Researcher: An aspartate on a strand of the target, a glutaredoxin from Alphaproteobacteria, meets our starting nanobody through both a salt bridge and a hydrogen bond.

The target sequence: MAKVEIYTGMMCGFCSRALRLLDSKNVQYEQIDVSLSSELRAQMRSRAGGKTSVPQIFIDGDHIGGCRELYALETAGHLDGLLAA

The starting nanobody: QVQLQESGGGLVQPGSSLRLSCAASGFAFFLRSMHWVRQAPGKGPEWVSSINAITGSKNYATSVKGRFSISRDNPSKTLYLQMNSLRPEDSAVYYCARMFFVDYETGDFEVAYRGQGTQVTVSS

Modelled complex:
Amino acid sequence: MAKVEIYTGMMCGFCSRALRLLDSKNVQYEQIDVSLSSELRAQMRSRAGGKTSVPQIFIDGDHIGGCRELYALETAGHLDGLLAA
Amino acid sequence: QVQLQESGGGLVQPGSSLRLSCAASGFAFFLRSMHWVRQAPGKGPEWVSSINAITGSKNYATSVKGRFSISRDNPSKTLYLQMNSLRPEDSAVYYCARMFFVDYETGDFEVAYRGQGTQVTVSS
């Protein structure tokens, strides 16, 4: 099973949508809430190639992107293969 | 299972160009971000460049930006590094890699898999 990390924040609709997709896959993931931590926001930005928006998703250390990119993988039929790894 | 094989290194003069290749197998190459790392004798390893699998975004260490170009060919499962305007300080063993993470601002990284490398020597 792949290691899944998702950076989230407070009052984030795209975060909720991304989490619903991951939940539907019955995978364990680490949710990293950046709402009140400048250190965690900096960590996210550094790992995400400068992106500062939430969510940011990593699968086995690979930066997937945010909610749109996660759903694009699902629509293309690739997400299950990435998560099963 | 994951296999990475670098090639294309050699001995060249300063100012020359060289193109490195990395043949990948044992994983879904088109879904994985790929990276180049180099290590000169007596020095620690240095992140060189990355290409994101999903967005196609490319990132470079400041020491090579403007001179090196990363690219990939998903059908052939091959990663490339085009190195132009080579300098003696570019001399190193070059590895293609998958990473557990990379910090594009500091160049910190942790390698998950790499090949045996290809030697690049830039000398007059």

What else lies at this interface?

Modeller: Numbering sequentially along each chain, that aspartate is D62, and its partners are binder R32 and S33 in CDR1. Binder F30, L31 and I54 cover a largely nonpolar target patch around I64, L73, H78 and L82, while CDR3 reaches target R45, S46 and G49. All structures and outcomes here are computed, with no affinity measurements behind them.

Researcher: What does V102E/Y104E in CDR3 do?

Modeller: The predicted effect is strongly negative. In the starting design, binder V102 grazes target S46 and R47, and binder Y104 rests on target G49. The candidate cannot be placed reliably, so the cost of trading these side chains for charged ones cannot be assigned to either position.

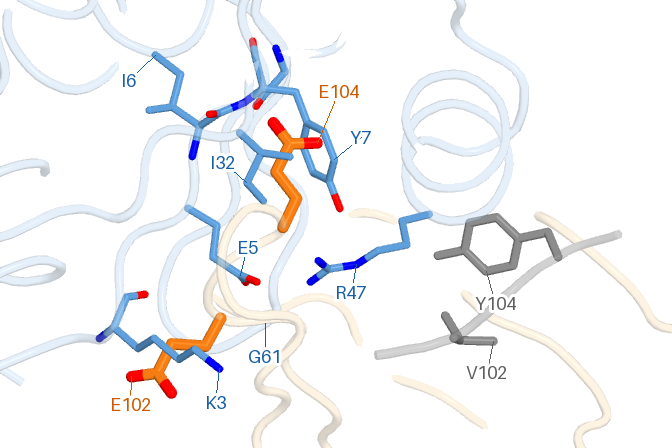
Binder V102E/Y104E laid onto the earlier pose near target R47, Q56 and G61, with old side chains gray, new ones orange and target residues blue. Only one of the repeated predictions is pictured each time, with dashes for its possible hydrogen bonds; the text follows the consensus of the predictions, so the two can differ.

Researcher: And F30T/Y104H?

Modeller: Predicted binding is weaker. Binder F30 and Y104 originally lie against target H78 and G49, respectively. Smaller, more polar replacements may cover those surfaces less well, though their contacts are uncertain.

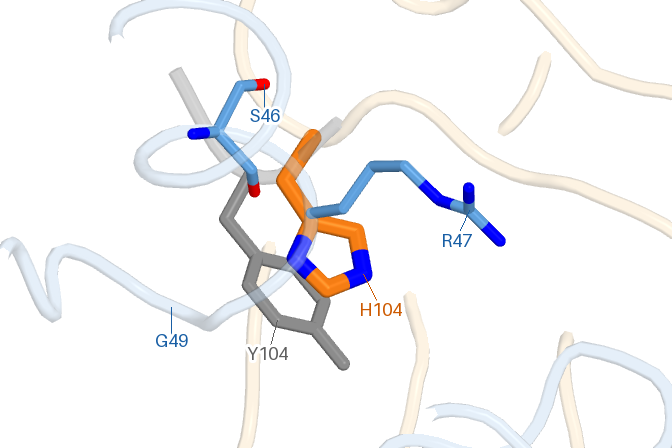
Binder Y104H with target S46, R47 and G49.

Researcher: How does F30E/E105L fare?

Modeller: It is predicted to be deleterious. The binder gives up the ring that meets target H78 and the carboxylate that pairs with target R45. Either loss could matter, and no dependable pose shows what replaces them.

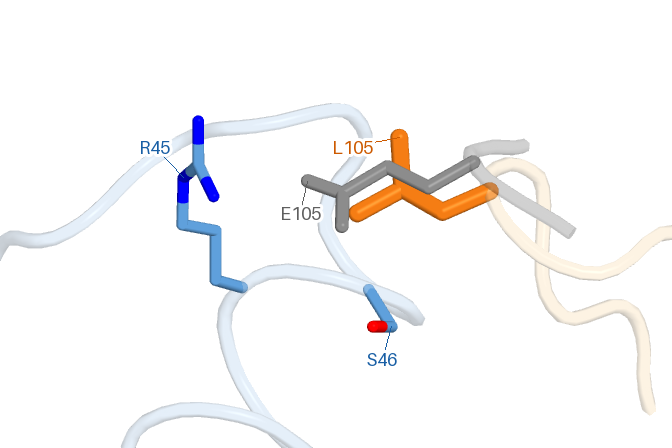
Binder E105L with target R45 and S46.

Researcher: What about R32S/S33R in CDR1?

Modeller: Predicted binding is much weaker, so the starting design remains the current lead. There, binder R32 forms salt bridges with target D60 and D62, and binder S33 hydrogen-bonds to D62 through its backbone. Moving the arginine along by one residue apparently fails to preserve that arrangement, but the new geometry is unresolved.

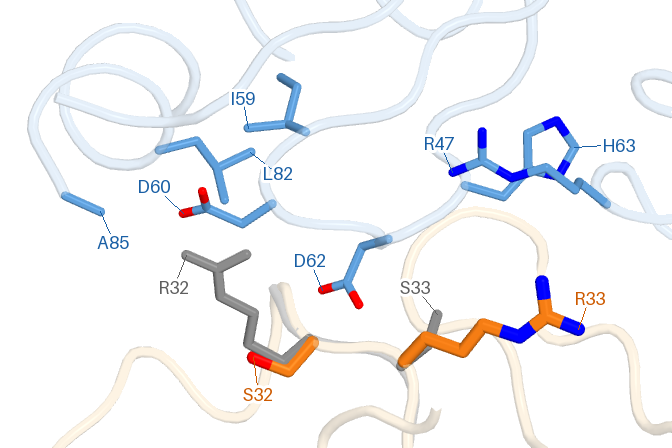
Binder R32S/S33R laid onto the earlier pose near target D60, D62 and H63.

Researcher: What happens with S57E/F100L?

Modeller: The predicted effect is positive, and this candidate becomes the current lead. In CDR2, S57 has no stable partner, whereas E57 forms a salt bridge with target K51. In CDR3, F100 skims target G61, and L100 skims both D60 and G61. The new charge pair is a plausible explanation, although the substitutions are not separated.

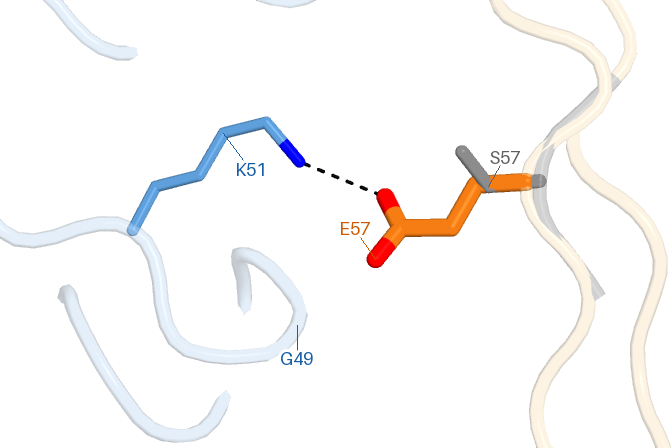
Binder S57E with target G49 and K51.

Researcher: And adding M99L/F101Y in CDR3?

Modeller: That is predicted to be beneficial, and both substitutions carry forward. Binder residue 99 still only brushes target D60, and the ring at binder position 101 still lies against target R47. The contacts do not explain the gain.

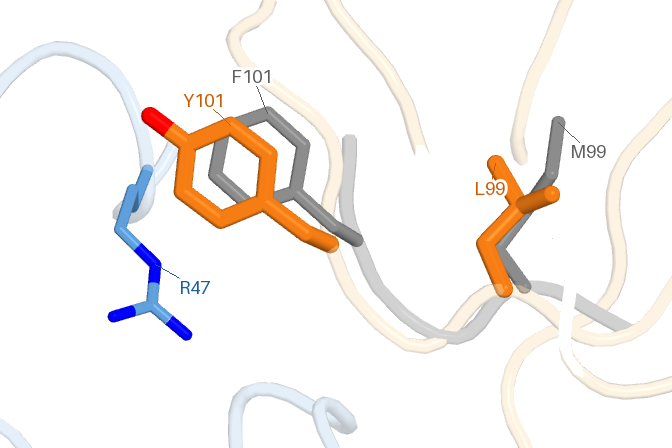
Binder M99L/F101Y with target R47.

Researcher: What does R32T/S33N/I54Y do?

Modeller: Predicted binding is stronger, making this the current lead. Binder T32 loses the arginine's salt bridges and only grazes target D62. Binder N33 keeps the backbone hydrogen bond to D62, fits against that residue and adds a hydrogen bond to the backbone of target H63. Binder Y54 covers target I64 and L73, as isoleucine does.

Elsewhere, binder T55 settles against target E69, and binder R98 pairs with target D62. These gains may outweigh the lost bridges, but no single substitution can take the credit.

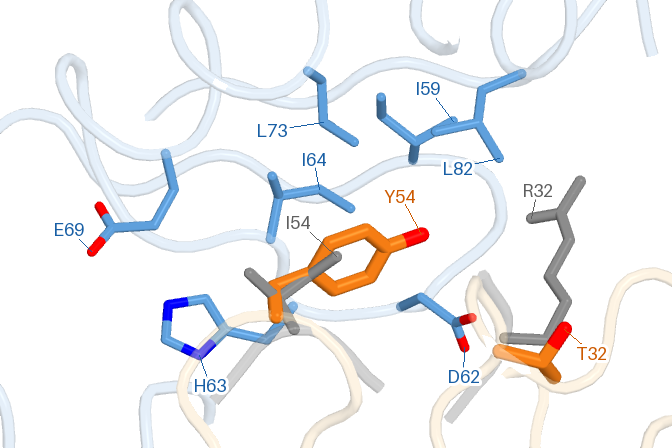
Binder R32T/I54Y with target D62, H63, I64 and L73.

Researcher: How about R98H/D103S/E105L in CDR3?

Modeller: It has a large negative predicted effect. Binder H98 and L105 lose the salt bridges to target D62 and R45, respectively, leaving only glancing contacts. Binder S103 preserves the aspartate's hydrogen bond to target S46, which makes the lost charge pairs the likelier cause.

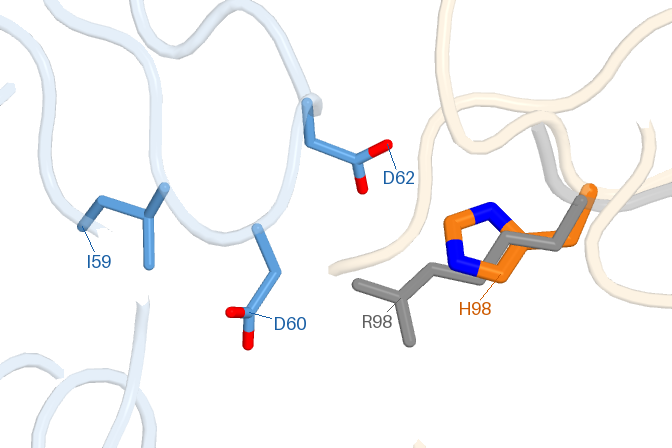
Binder R98H with target I59, D60 and D62.

Researcher: And T55S/L100D?

Modeller: This pair is predicted to be deleterious. Without threonine's methyl group, binder S55 no longer holds against target E69. Binder D100 skims target D60 and G61 as leucine does, but brings negative charge near an acidic stretch, which may be unfavorable. The bridge from binder R98 to target D62 also disappears.

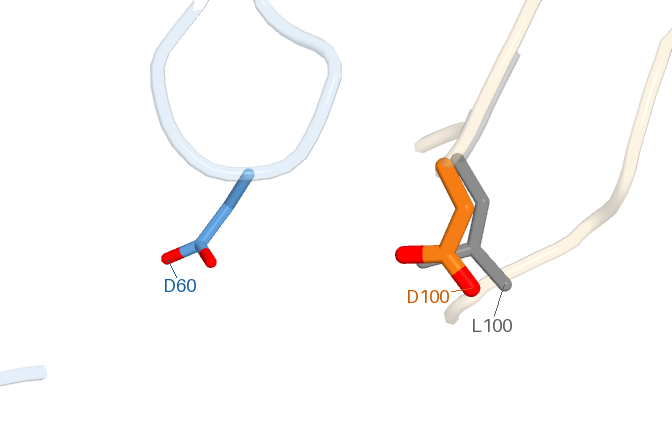
Binder L100D with target D60.

Researcher: What comes of T32Y/Y101F?

Modeller: Predicted binding is far weaker. Binder F101 retains the contact with target R47, while binder residue 32 goes from grazing target D62 to leaning on L82. D62 loses both its backbone hydrogen bond from binder N33 and its salt bridge with binder R98. The bulky ring at 32 may displace CDR1, so an added contact could cost more than it brings.

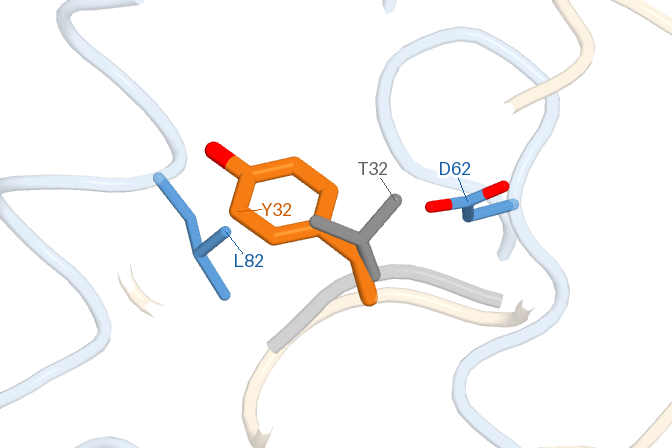
Binder T32Y with target D62 and L82.

Researcher: What about L31D/R98T/Y101W?

Modeller: The candidate is predicted to be strongly deleterious. In the current lead, binder L31 sits against target H78 and L82, binder R98 pairs with target D62, and binder Y101 lies on target R47. A carboxylate on the nonpolar patch is probably costly, but with simultaneous changes and no trustworthy pose, the cause stays open.

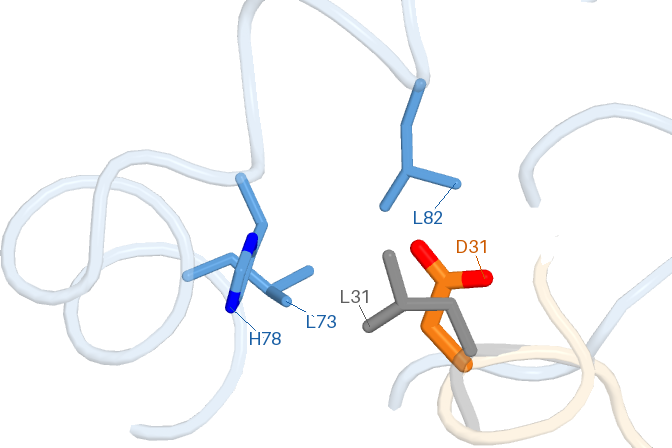
Binder L31D laid onto the earlier pose near target L73, H78 and L82.

Researcher: And A53G/Y54I in CDR2?

Modeller: The predicted effect is strongly negative. Binder position 53 has no lasting contact either way, and binder I54 still meets target I64 and L73. However, binder T55 loses target E69, and binder R98 loses target D62. Glycine may loosen the loop, or the smaller side chains together may change how it sits.

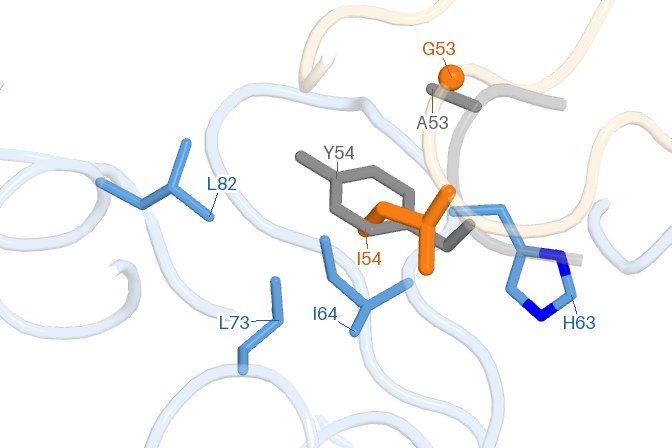
Binder A53G/Y54I with target H63, I64, L73 and L82.

Researcher: How does F30T/Y54K compare?

Modeller: Predicted binding is much weaker than for the current lead. The binder loses its ring against target H78, and a charged lysine replaces the ring on target I64 and L73. No reliable pose emerges, but both changes seem poorly suited to a greasy surface.

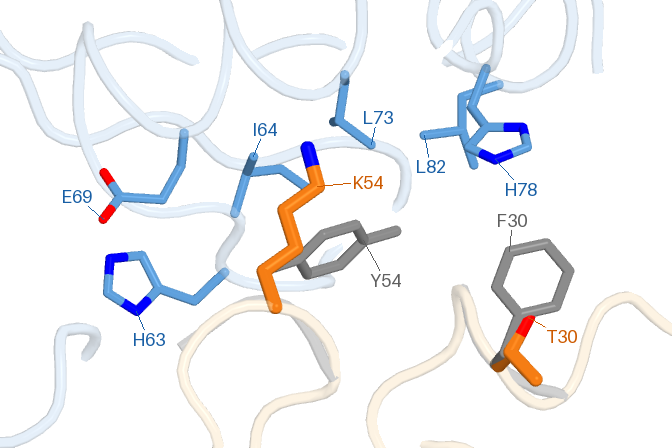
Binder F30T/Y54K laid onto the earlier pose near target I64, L73 and H78.

Researcher: What does T32R/Y54F do?

Modeller: It is predicted to be beneficial and becomes the current lead. Binder F54 keeps target I64 and L73 and also reaches L82, perhaps because a ring without a hydroxyl suits that patch. Binder R32 lightly touches target D62, as threonine does, and now L82 and A85 too. The bridge from binder R98 to D62 is lost even as the prediction improves, so its loss alone may not explain the earlier setbacks.

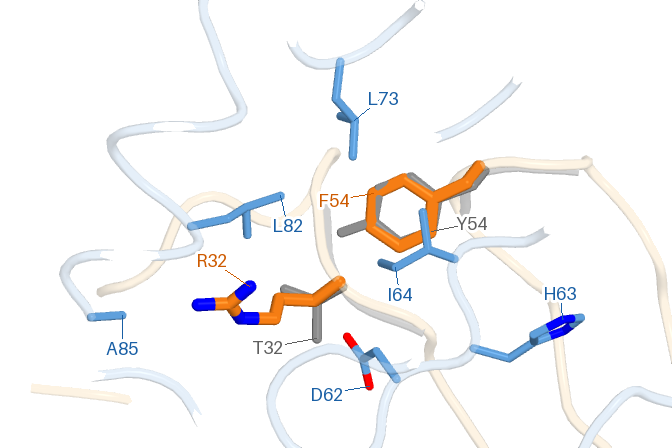
Binder T32R/Y54F with target D62, I64, L73, L82 and A85.

Researcher: And F54I/V111L?

Modeller: That is predicted to be about neutral, so the current lead stays. Binder I54 keeps target L73 and trades I64 and L82 for E69, while position 111 in CDR3 has no steady partner before or after. A ring at 54 therefore seems dispensable here, which suggests that glycine or the different background contributes to the A53G/Y54I result.

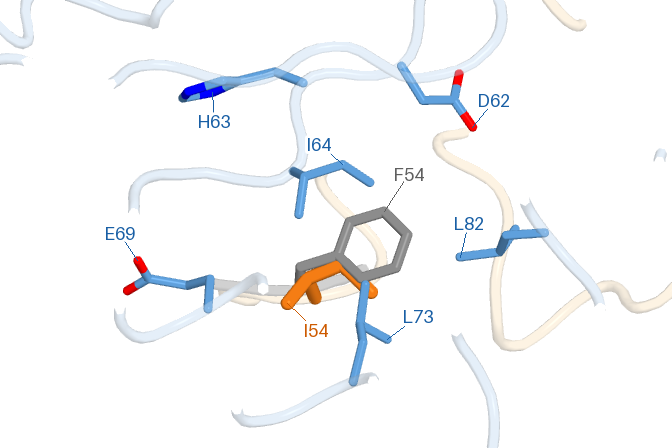
Binder F54I with target I64, E69, L73 and L82.

Researcher: What about L100W/E105Q?

Modeller: The predicted effect is negative. Binder W100 presses more fully on target D60 than leucine does, and binder R32 gains a salt bridge with target D62. But neutral Q105 on the binder loses the bridge to target R45 and only brushes S46. Binder D103 also loses its hydrogen bond to S46, and binder T55 leaves target E69. The losses appear to outweigh the gains.

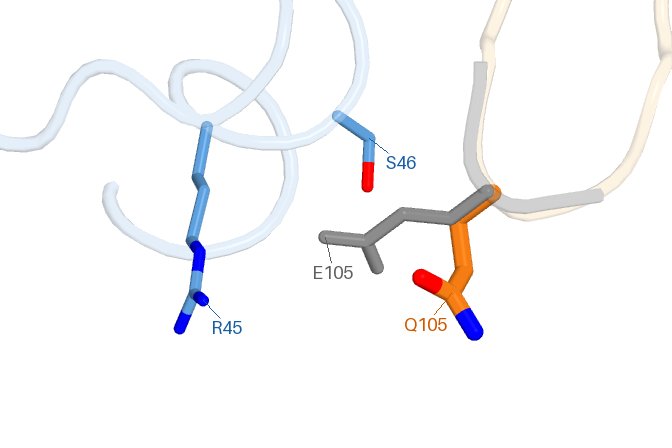
Binder E105Q with target R45 and S46.

Researcher: Which candidate ranks highest overall?

Modeller: The one produced by T32R/Y54F, whose predicted binding is far stronger than the start's and whose interface is confidently modelled. It differs from the start by S33N/I54F/S57E/M99L/F100L/F101Y, with position 32 back at arginine.

Its sequence: QVQLQESGGGLVQPGSSLRLSCAASGFAFFLRNMHWVRQAPGKGPEWVSSINAFTGEKNYATSVKGRFSISRDNPSKTLYLQMNSLRPEDSAVYYCARLLYVDYETGDFEVAYRGQGTQVTVSS

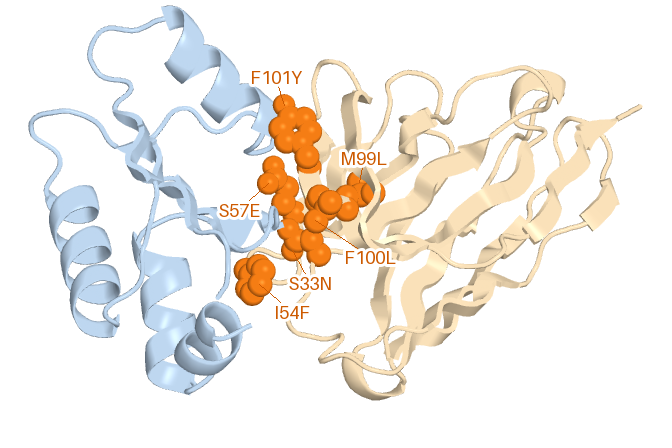
The whole final complex, with the target pale blue, the binder pale orange and side chains that differ from the start as orange spheres.

Researcher: So what does this target want from a binder?

Modeller: The predictions favor nonpolar side chains over the hydrophobic patch: binder F30 and L31 against target H78, and phenylalanine or isoleucine at binder position 54 against target L73, with binder T55 alongside on target E69. Along the target's strand, they favor hydrogen bonding from binder N33 and N52 to the backbone of H63, and from the N33 backbone to target D62.

They also favor glutamates at binder positions 57 and 105, opposite target K51 and R45. In CDR3, the rings of Y101 and Y104 lie against target R47, while binder D103 and the Y104 backbone hydrogen-bond to target S46.

The predictions disfavor candidates that put charge at binder positions 30, 31, 54 or 104, remove E105, or introduce tyrosine at 32, arginine at 33, glycine at 53 or aspartate at 100. Because every candidate combines substitutions, each single-position preference remains an inference.